# Fitting a minibinder to a basic and aromatic site on translation initiation factor 1A

This site posed a problem of mixed chemistry. Lysine and arginine side chains on the target's strands lay beside a loop carrying tryptophan, aspartate and phenylalanine, so a binder had to accommodate charges and aromatic rings within a small area. The target was translation initiation factor 1A from Methanobacteriales, and the binder was a helical minibinder of 92 residues. All structures and binding effects described here were predicted, and none was measured.

Target sequence: MKKSNNKNNHKNNHNNNQGGENIRVRSPRRGEIPGVVEQILGHGKLKVRCNDKQIRLCRIPGKMKKRIWIREGDVVLVKPWDFQSDEKADVIWRYTRTEANYLERRGFLKI

Starting binder sequence: NLDQLFQRIANHLQRIVDGSENGEYDLEDLQELFQFGMQLMQQVTERAARQQGEAALRQGRRYMRQLRRMYPEMRRQVEVYEALRRLREQNQ

Backbone model:
Amino acid sequence: MKKSNNKNNHKNNHNNNQGGENIRVRSPRRGEIPGVVEQILGHGKLKVRCNDKQIRLCRIPGKMKKRIWIREGDVVLVKPWDFQSDEKADVIWRYTRTEANYLERRGFLKI
Amino acid sequence: NLDQLFQRIANHLQRIVDGSENGEYDLEDLQELFQFGMQLMQQVTERAARQQGEAALRQGRRYMRQLRRMYPEMRRQVEVYEALRRLREQNQ
């Protein structure tokens, strides 16, 4: 699952622990929220416990659903929908374990 | 507010269309968003009609008709983008 480079920036992260904060770890931007996958629902749907305390039904859009496998316990970055933003979001990134540890140490993640 | 909800649904649908060119989104994403957006628009329209009367009902119905009219072209655009990506992959 982590063998793909560049699609989710995961292969690039073999150096993220070496270089510090501004390289290779996809930082949350305005409107983007990290979270932990609580449950895989099938058909590209997941329940994600997000850092803002909301549990959202998230979907894996487009090509991402064919290129990566997301498992329970994975840390993901989600973008809430423009409507029903407390309940719905799209997955936009999956973090490796190393990237997730980095986010946790930096306070971006409270899981 | 009916106006804001319509704008947000239409904008999100357009983002899916635009993102389908590079494969960020696909037709399933468009269909799902359209179905969910229409359901929510109907629920909000019904609520607004109970609170604000017939004018709100007519406005919500008008917005839902607009979304239904927009959807076939958006679907066609996504289908074209998906076909173009498939051709590009075959040339590799």

The binder met the target mainly through helix 1, helix 2 and the loop between them. Each mutant was made from, and compared with, the working design, meaning the best design up to that point. All substitutions were in the binder.

## Mutant 1

With R to M at position 8 and I to V at position 16, the complex was predicted to hold about as tightly as before. Binder R8 had hydrogen-bonded to the backbone of target D82, whereas methionine only grazed target D82 and F83. Position 16 made no lasting contact in either form. The hydrogen bond appeared dispensable, but neither substitution was kept.

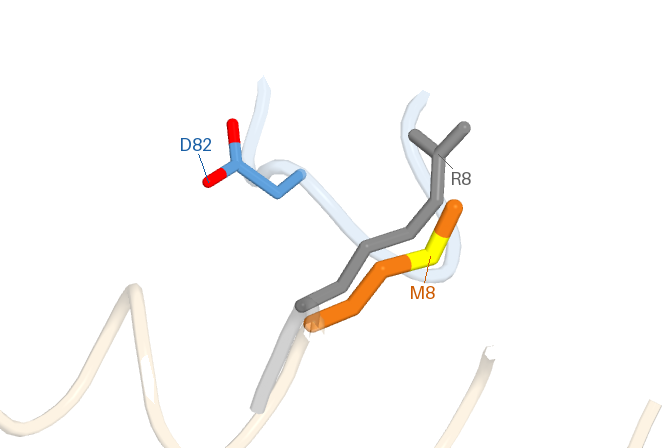
R to M at position 8 beside target D82, with the old side chain gray, the new one orange and the target's residues blue. These views use one predicted model apiece and draw its polar contacts as dashes; the text goes by what most predictions agree on, which may be fewer bonds.

## Mutant 2

For F to E at position 36, the predicted verdict was a greatly improved binder. This helix 2 phenylalanine had rested against target W81, F83, Q84 and K88. Glutamate kept the W81 contact and formed a salt bridge with K88, while binder H12 gained a hydrogen bond to the backbone of target D82. Pairing the lysine's charge was probably worth more than covering it with a ring. This became the working design.

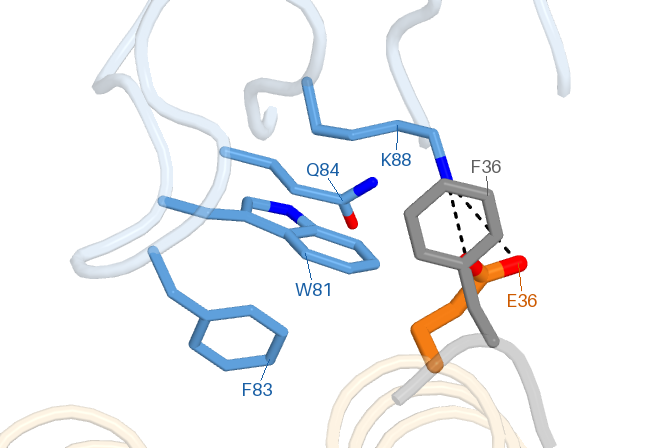
F to E at position 36, with target W81, F83, Q84 and K88.

## Mutant 3

The model said that D to E at position 29 with Q to M at position 92 greatly weakened the interface. Binder D29, in helix 2, had paired with target R59, touched P61 and hydrogen-bonded to the G62 backbone. Position 92 had made no stable contact, so suspicion fell on position 29, although the pair left this unproven. The mutant could not be placed reliably and was dropped.

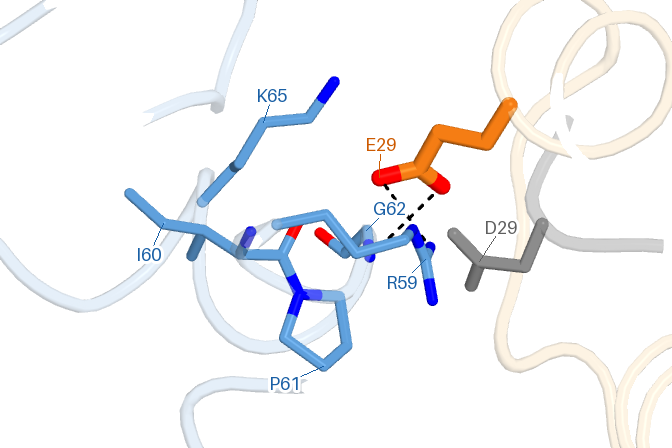
D to E at position 29, with target R59, P61, G62 and K65.

## Mutant 4

Predicted affinity after D to A at position 29 stood far below that of the working design, and no dependable pose emerged. Alanine lacked the carboxylate that had linked target R59 and the G62 backbone, suggesting that this link anchored the binder. The aspartate stayed.

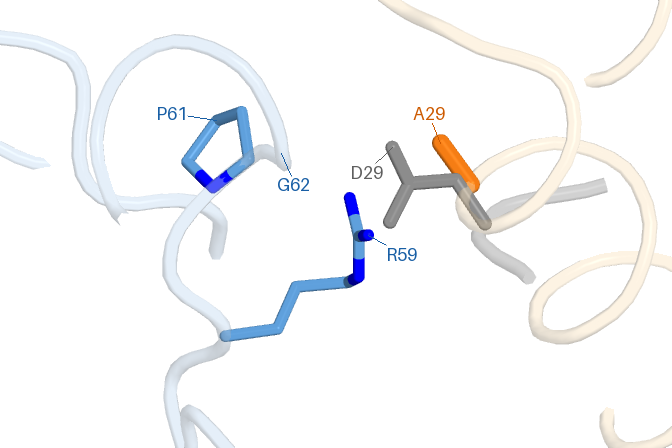
D to A at position 29, with target R59, P61 and G62.

## Mutant 5

What E to W at position 32 did to predicted binding was weaken it. The helix 2 glutamate had formed salt bridges with target K45 and R59. Tryptophan spread across target K45, L57, R59 and W81, but the wider packing apparently did not repay the lost charge pairing. Glutamate was retained.

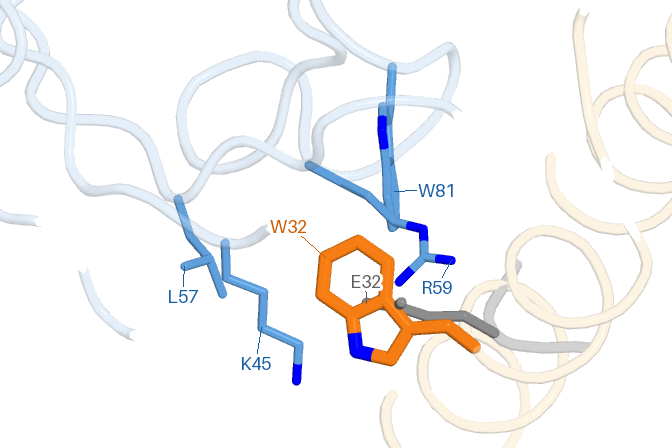
E to W at position 32, with target K45, L57, R59 and W81.

## Mutant 6

Following E to D at position 32 and E to R at position 89, computed affinity decreased relative to the working design. Aspartate still paired with target R59 but lost K45, plausibly because it was a methylene shorter. Position 89, in helix 3, had no persistent contact either way, though its charge reversal could have contributed. Neither substitution was kept.

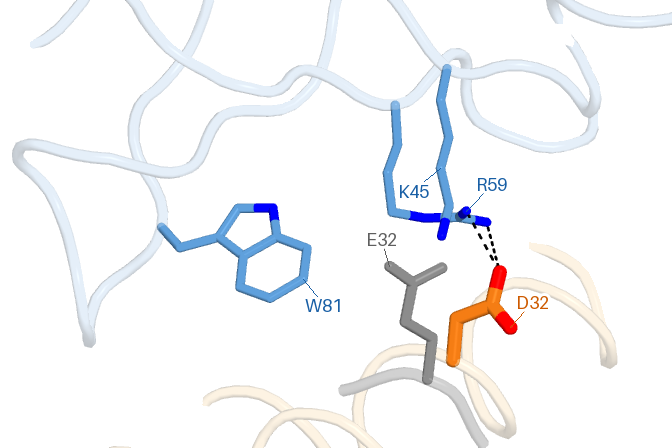
E to D at position 32, with target K45, R59 and W81.

## Mutant 7

The complex carrying D to A at position 26 was predicted to hold far less tightly than that of the working design. The loop aspartate had lain against target G62, and alanine lost that contact. The penalty seemed large for so small a loss, so aspartate may also have shaped the turn into helix 2. It was retained.

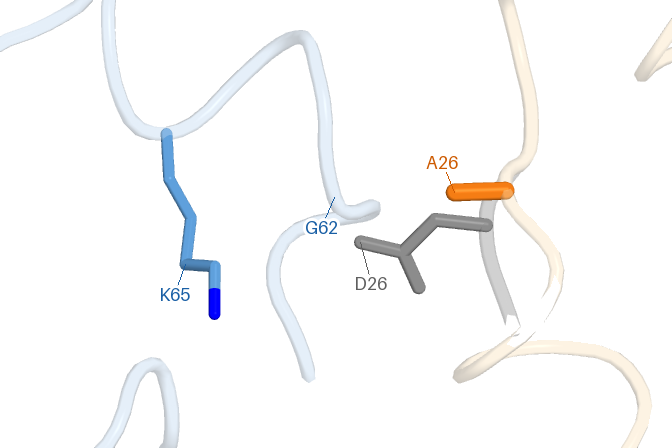
D to A at position 26, with target G62 and K65.

## Mutant 8

For H to N at position 12 with E to D at position 24, the modelled verdict was an improved binder. In helix 1, asparagine gave up histidine's contact with target W81, stayed against D82 and F83, and added hydrogen bonding to D82. Loop position 24 only brushed target P61 in both forms.

Elsewhere, binder R8 settled against target F83, binder R15 hydrogen-bonded to the target's P80 backbone, and binder Y25 to target D90. This comparison could not divide the credit, and both substitutions entered the working design.

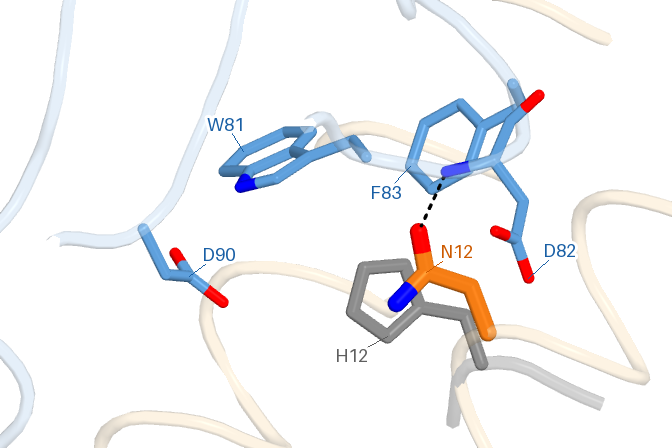
H to N at position 12, with target W81, D82, F83 and D90.

## Mutant 9

According to the model, D to T at position 26 greatly weakened the interface. Threonine sat against target G62, which aspartate now only skimmed, while binder E36 lost contact with target F83. These shifts did not explain so large a drop. Aspartate stayed.

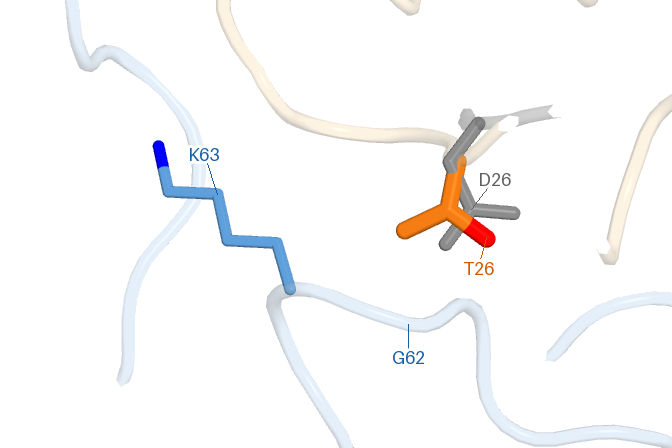
D to T at position 26, with target G62 and K63.

## Mutant 10

After L to V at position 5 and Y to W at position 25, predicted affinity stood far below that of the working design. Binder L5 had only grazed target F83, whereas binder Y25 had rested on target P61 and hydrogen-bonded to D90. The tyrosine seemed the greater loss, but there was no trustworthy pose to inspect. Both substitutions were dropped.

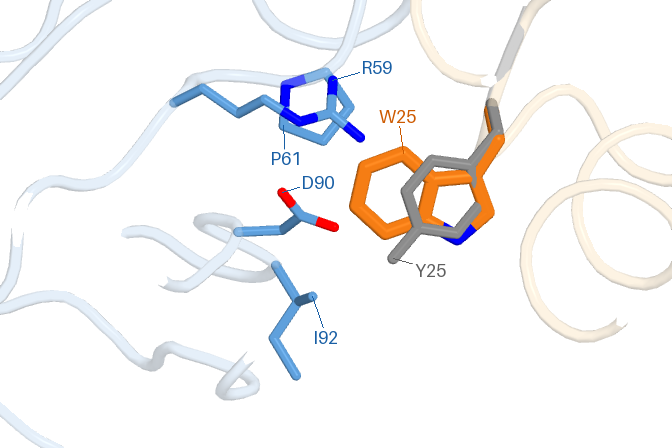
Y to W at position 25, laid onto the earlier design's pose, with target R59, P61, D90 and I92.

## Mutant 11

The predicted effect of I to F at position 9 with E to I at position 36 was to weaken binding greatly. Binder I9 had touched target F83, and binder E36 had lain against target W81 and F83 while pairing with K88. The mutant had no reliable placement and was set aside. Crowding at position 9, loss of charge at position 36, or both could have been responsible.

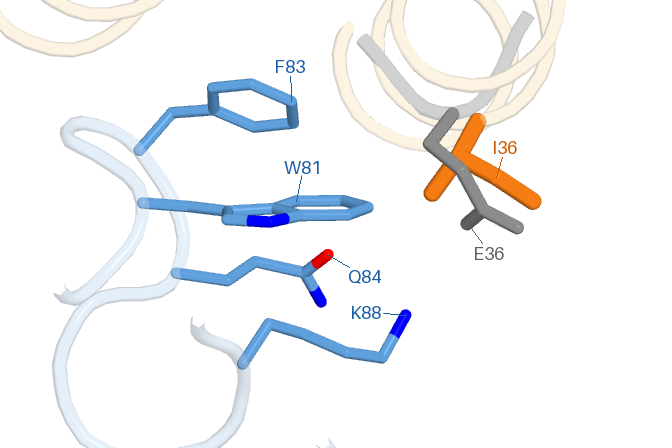
E to I at position 36, laid onto the earlier design's pose, with target W81, F83, Q84 and K88.

## Mutant 12

Following G to M at position 37, computed affinity fell steeply from that of the working design. This helix 2 glycine had made glancing contact with target F83. Methionine may have found no room there, although its pose was too uncertain to tell. Glycine was kept.

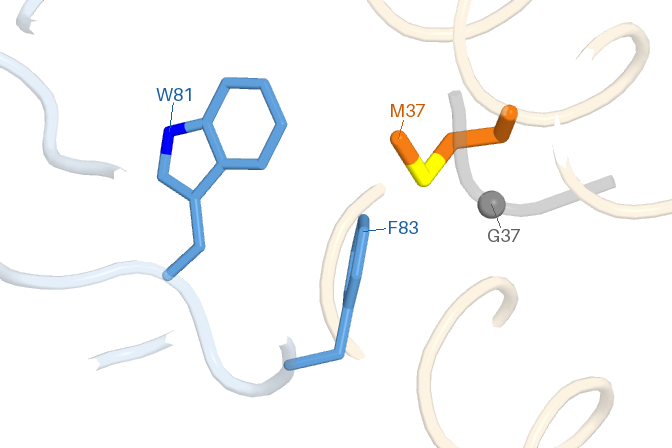
G to M at position 37, with target W81 and F83.

## Mutant 13

With N to H at position 12, the complex was predicted to hold less tightly. Histidine regained target W81 and kept the hydrogen bonding to D82, while binder E36 lost target F83, so the contacts offered no clear explanation. Because binder D24 remained, this reversal showed that asparagine itself was favored, and it stayed.

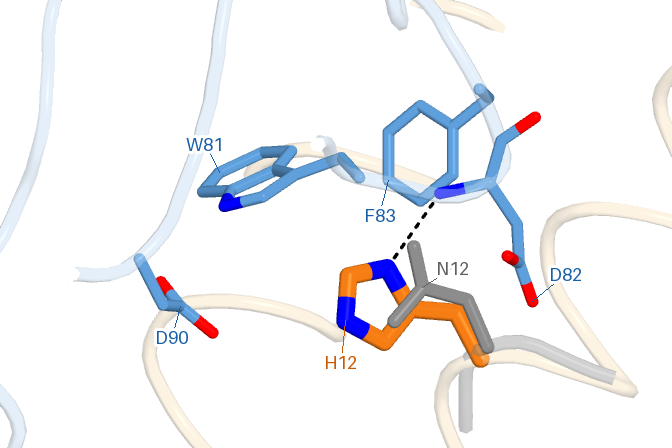
N to H at position 12, with target W81, D82, F83 and D90.

## Mutant 14

For N to W at position 12 with L to M at position 33, the predicted verdict was an impaired binder. Tryptophan covered target K79, W81, D82 and F83 without asparagine's hydrogen bonds, and binder R15 lost its hold on target K79 and P80. In helix 2, methionine kept leucine's contacts with target W81 and F83 but lost R59. Either substitution could have mattered, and neither was kept.

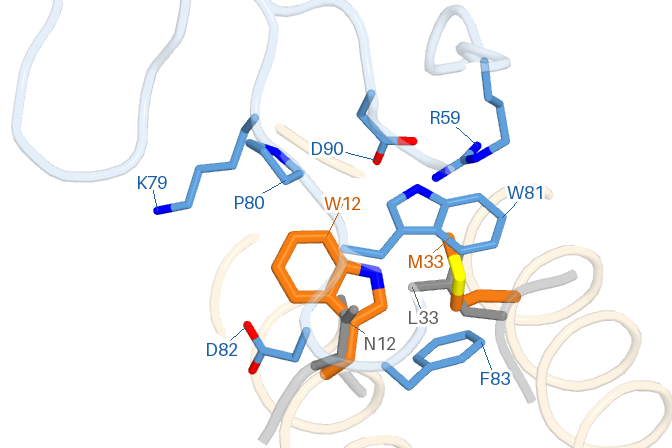
N to W at position 12 and L to M at position 33, with target R59, K79, W81, D82 and F83.

## Mutant 15

The model said that N to H at position 12 with E to W at position 32 weakened the interface. Histidine added target W81 but kept only part of the hydrogen bonding to D82. Tryptophan traded the salt bridge with target K45 for broad packing that reached K88. New salt bridges from binder D26 to target K65 and binder E28 to target R59 apparently did not compensate. Both substitutions had also fared worse alone, and the pair was dropped.

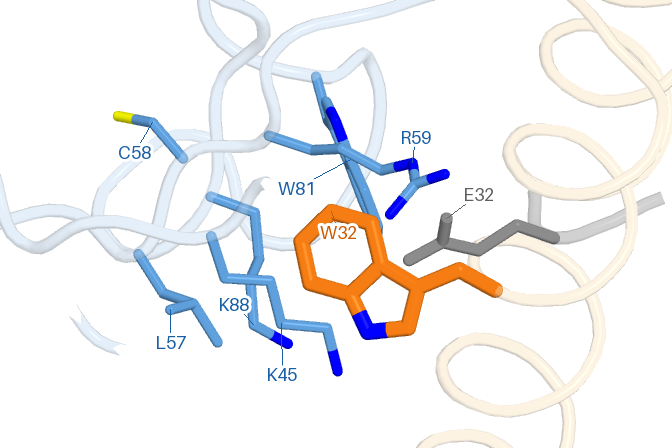
E to W at position 32, with target K45, L57, R59, W81 and K88.

## Mutant 16

Predicted affinity after L to F at position 40 stood above that of the working design. Both helix 2 side chains lay against target F83 and Q84, and the larger, flat ring may have fitted that surface better, even though binder E36 lost contact with target F83. This became the working design.

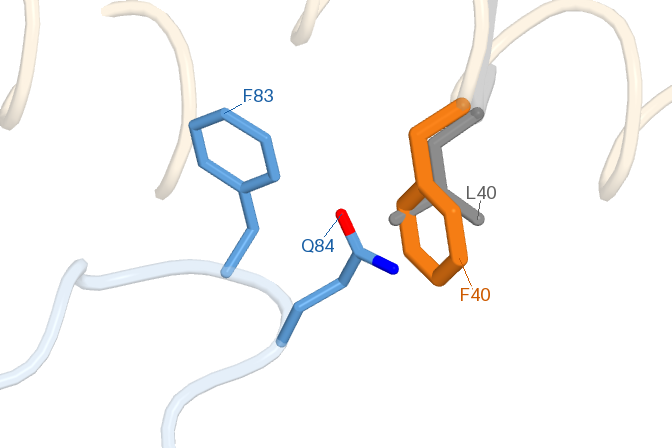
L to F at position 40, with target F83 and Q84.

## Mutant 17

What Y to W at position 25 did to modelled binding was weaken it severely. Tryptophan kept target P61 and reached W81, but lacked tyrosine's hydroxyl and lost the hydrogen bond to D90. In helix 1, binder I9 lost target F83, and binder N12 and R15 lost polar contacts with target D82. The bulkier ring probably disturbed the neighboring interface, and tyrosine was retained.

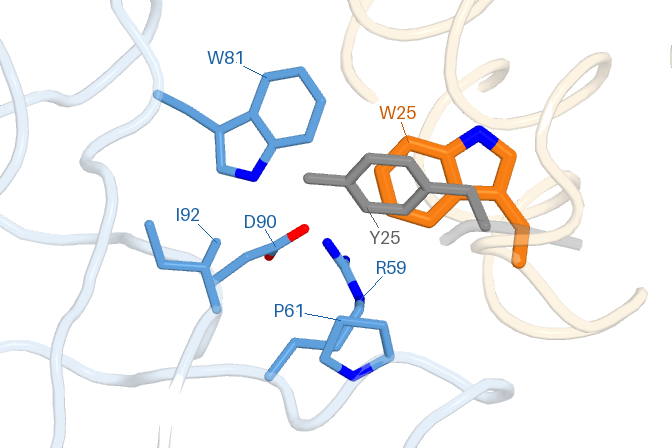
Y to W at position 25, with target P61, W81 and D90.

## Mutant 18

Following E to R at position 32, predicted affinity decreased sharply against the working design. Arginine gave up the salt bridge with target K45 and put a positive charge near target R59 and K65. Target R59 also switched partners from binder D29 to binder E36. Repulsion and the disrupted anchor were likely causes, and glutamate stayed.

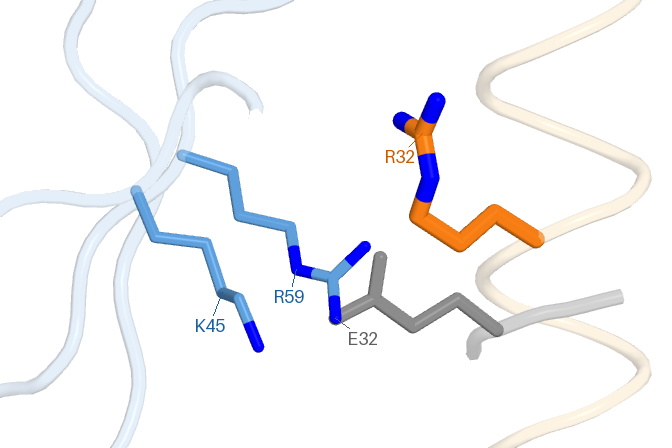
E to R at position 32, with target K45 and R59.

## Mutant 19

The complex carrying D to T at position 26 and F to M at position 40 was predicted to hold less tightly. Threonine rested on target G62, where aspartate had only brushed G62 and K63. Methionine met target F83 and Q84 as phenylalanine had. The contacts did not account for the decline, though threonine had already been costly alone. Neither substitution was kept.

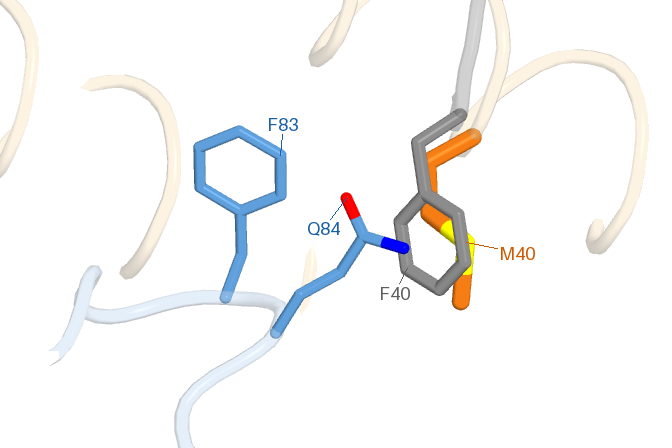
F to M at position 40, with target F83 and Q84.

## The best design and what the target wanted

Mutant 16 was the best overall, with a confidently modelled interface and predicted binding far better than at the start. It carried H to N at position 12, E to D at position 24, F to E at position 36 and L to F at position 40.

Final binder sequence: NLDQLFQRIANNLQRIVDGSENGDYDLEDLQELFQEGMQFMQQVTERAARQQGEAALRQGRRYMRQLRRMYPEMRRQVEVYEALRRLREQNQ

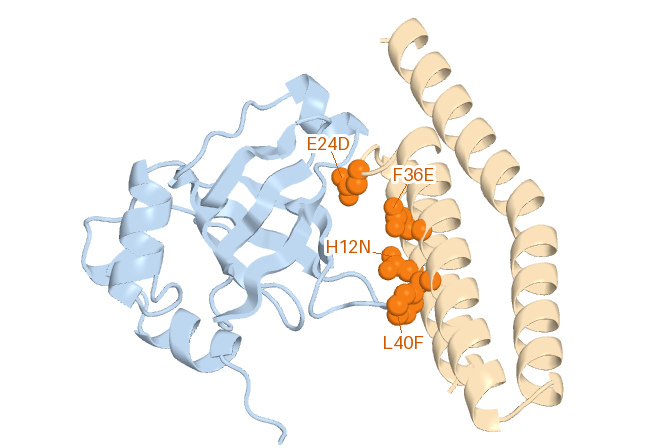
The whole final complex, with the target pale blue, the binder pale orange and the side chains that differ from the start as orange spheres.

The predictions favored acidic side chains along helix 2 facing the target's basic strands: binder D29 for target R59 and the G62 backbone, binder E32 for target K45, and binder E36 for target K88. Hydrophobic side chains suited the aromatic loop, where binder I9, L33 and F40 gathered around target F83. The target's aspartates were best served by specific polar partners, with binder N12 and R15 at target D82 and binder Y25 at target D90. Binder position 26 preferred aspartate despite making little direct contact.

In the binder, the predictions argued against removing the acid at position 26 or 29, a positive charge at position 32, methionine in place of G37, and larger rings at positions 12, 25 and 32. Added bulk was favored at position 40, where it cost no salt bridge or hydrogen bond.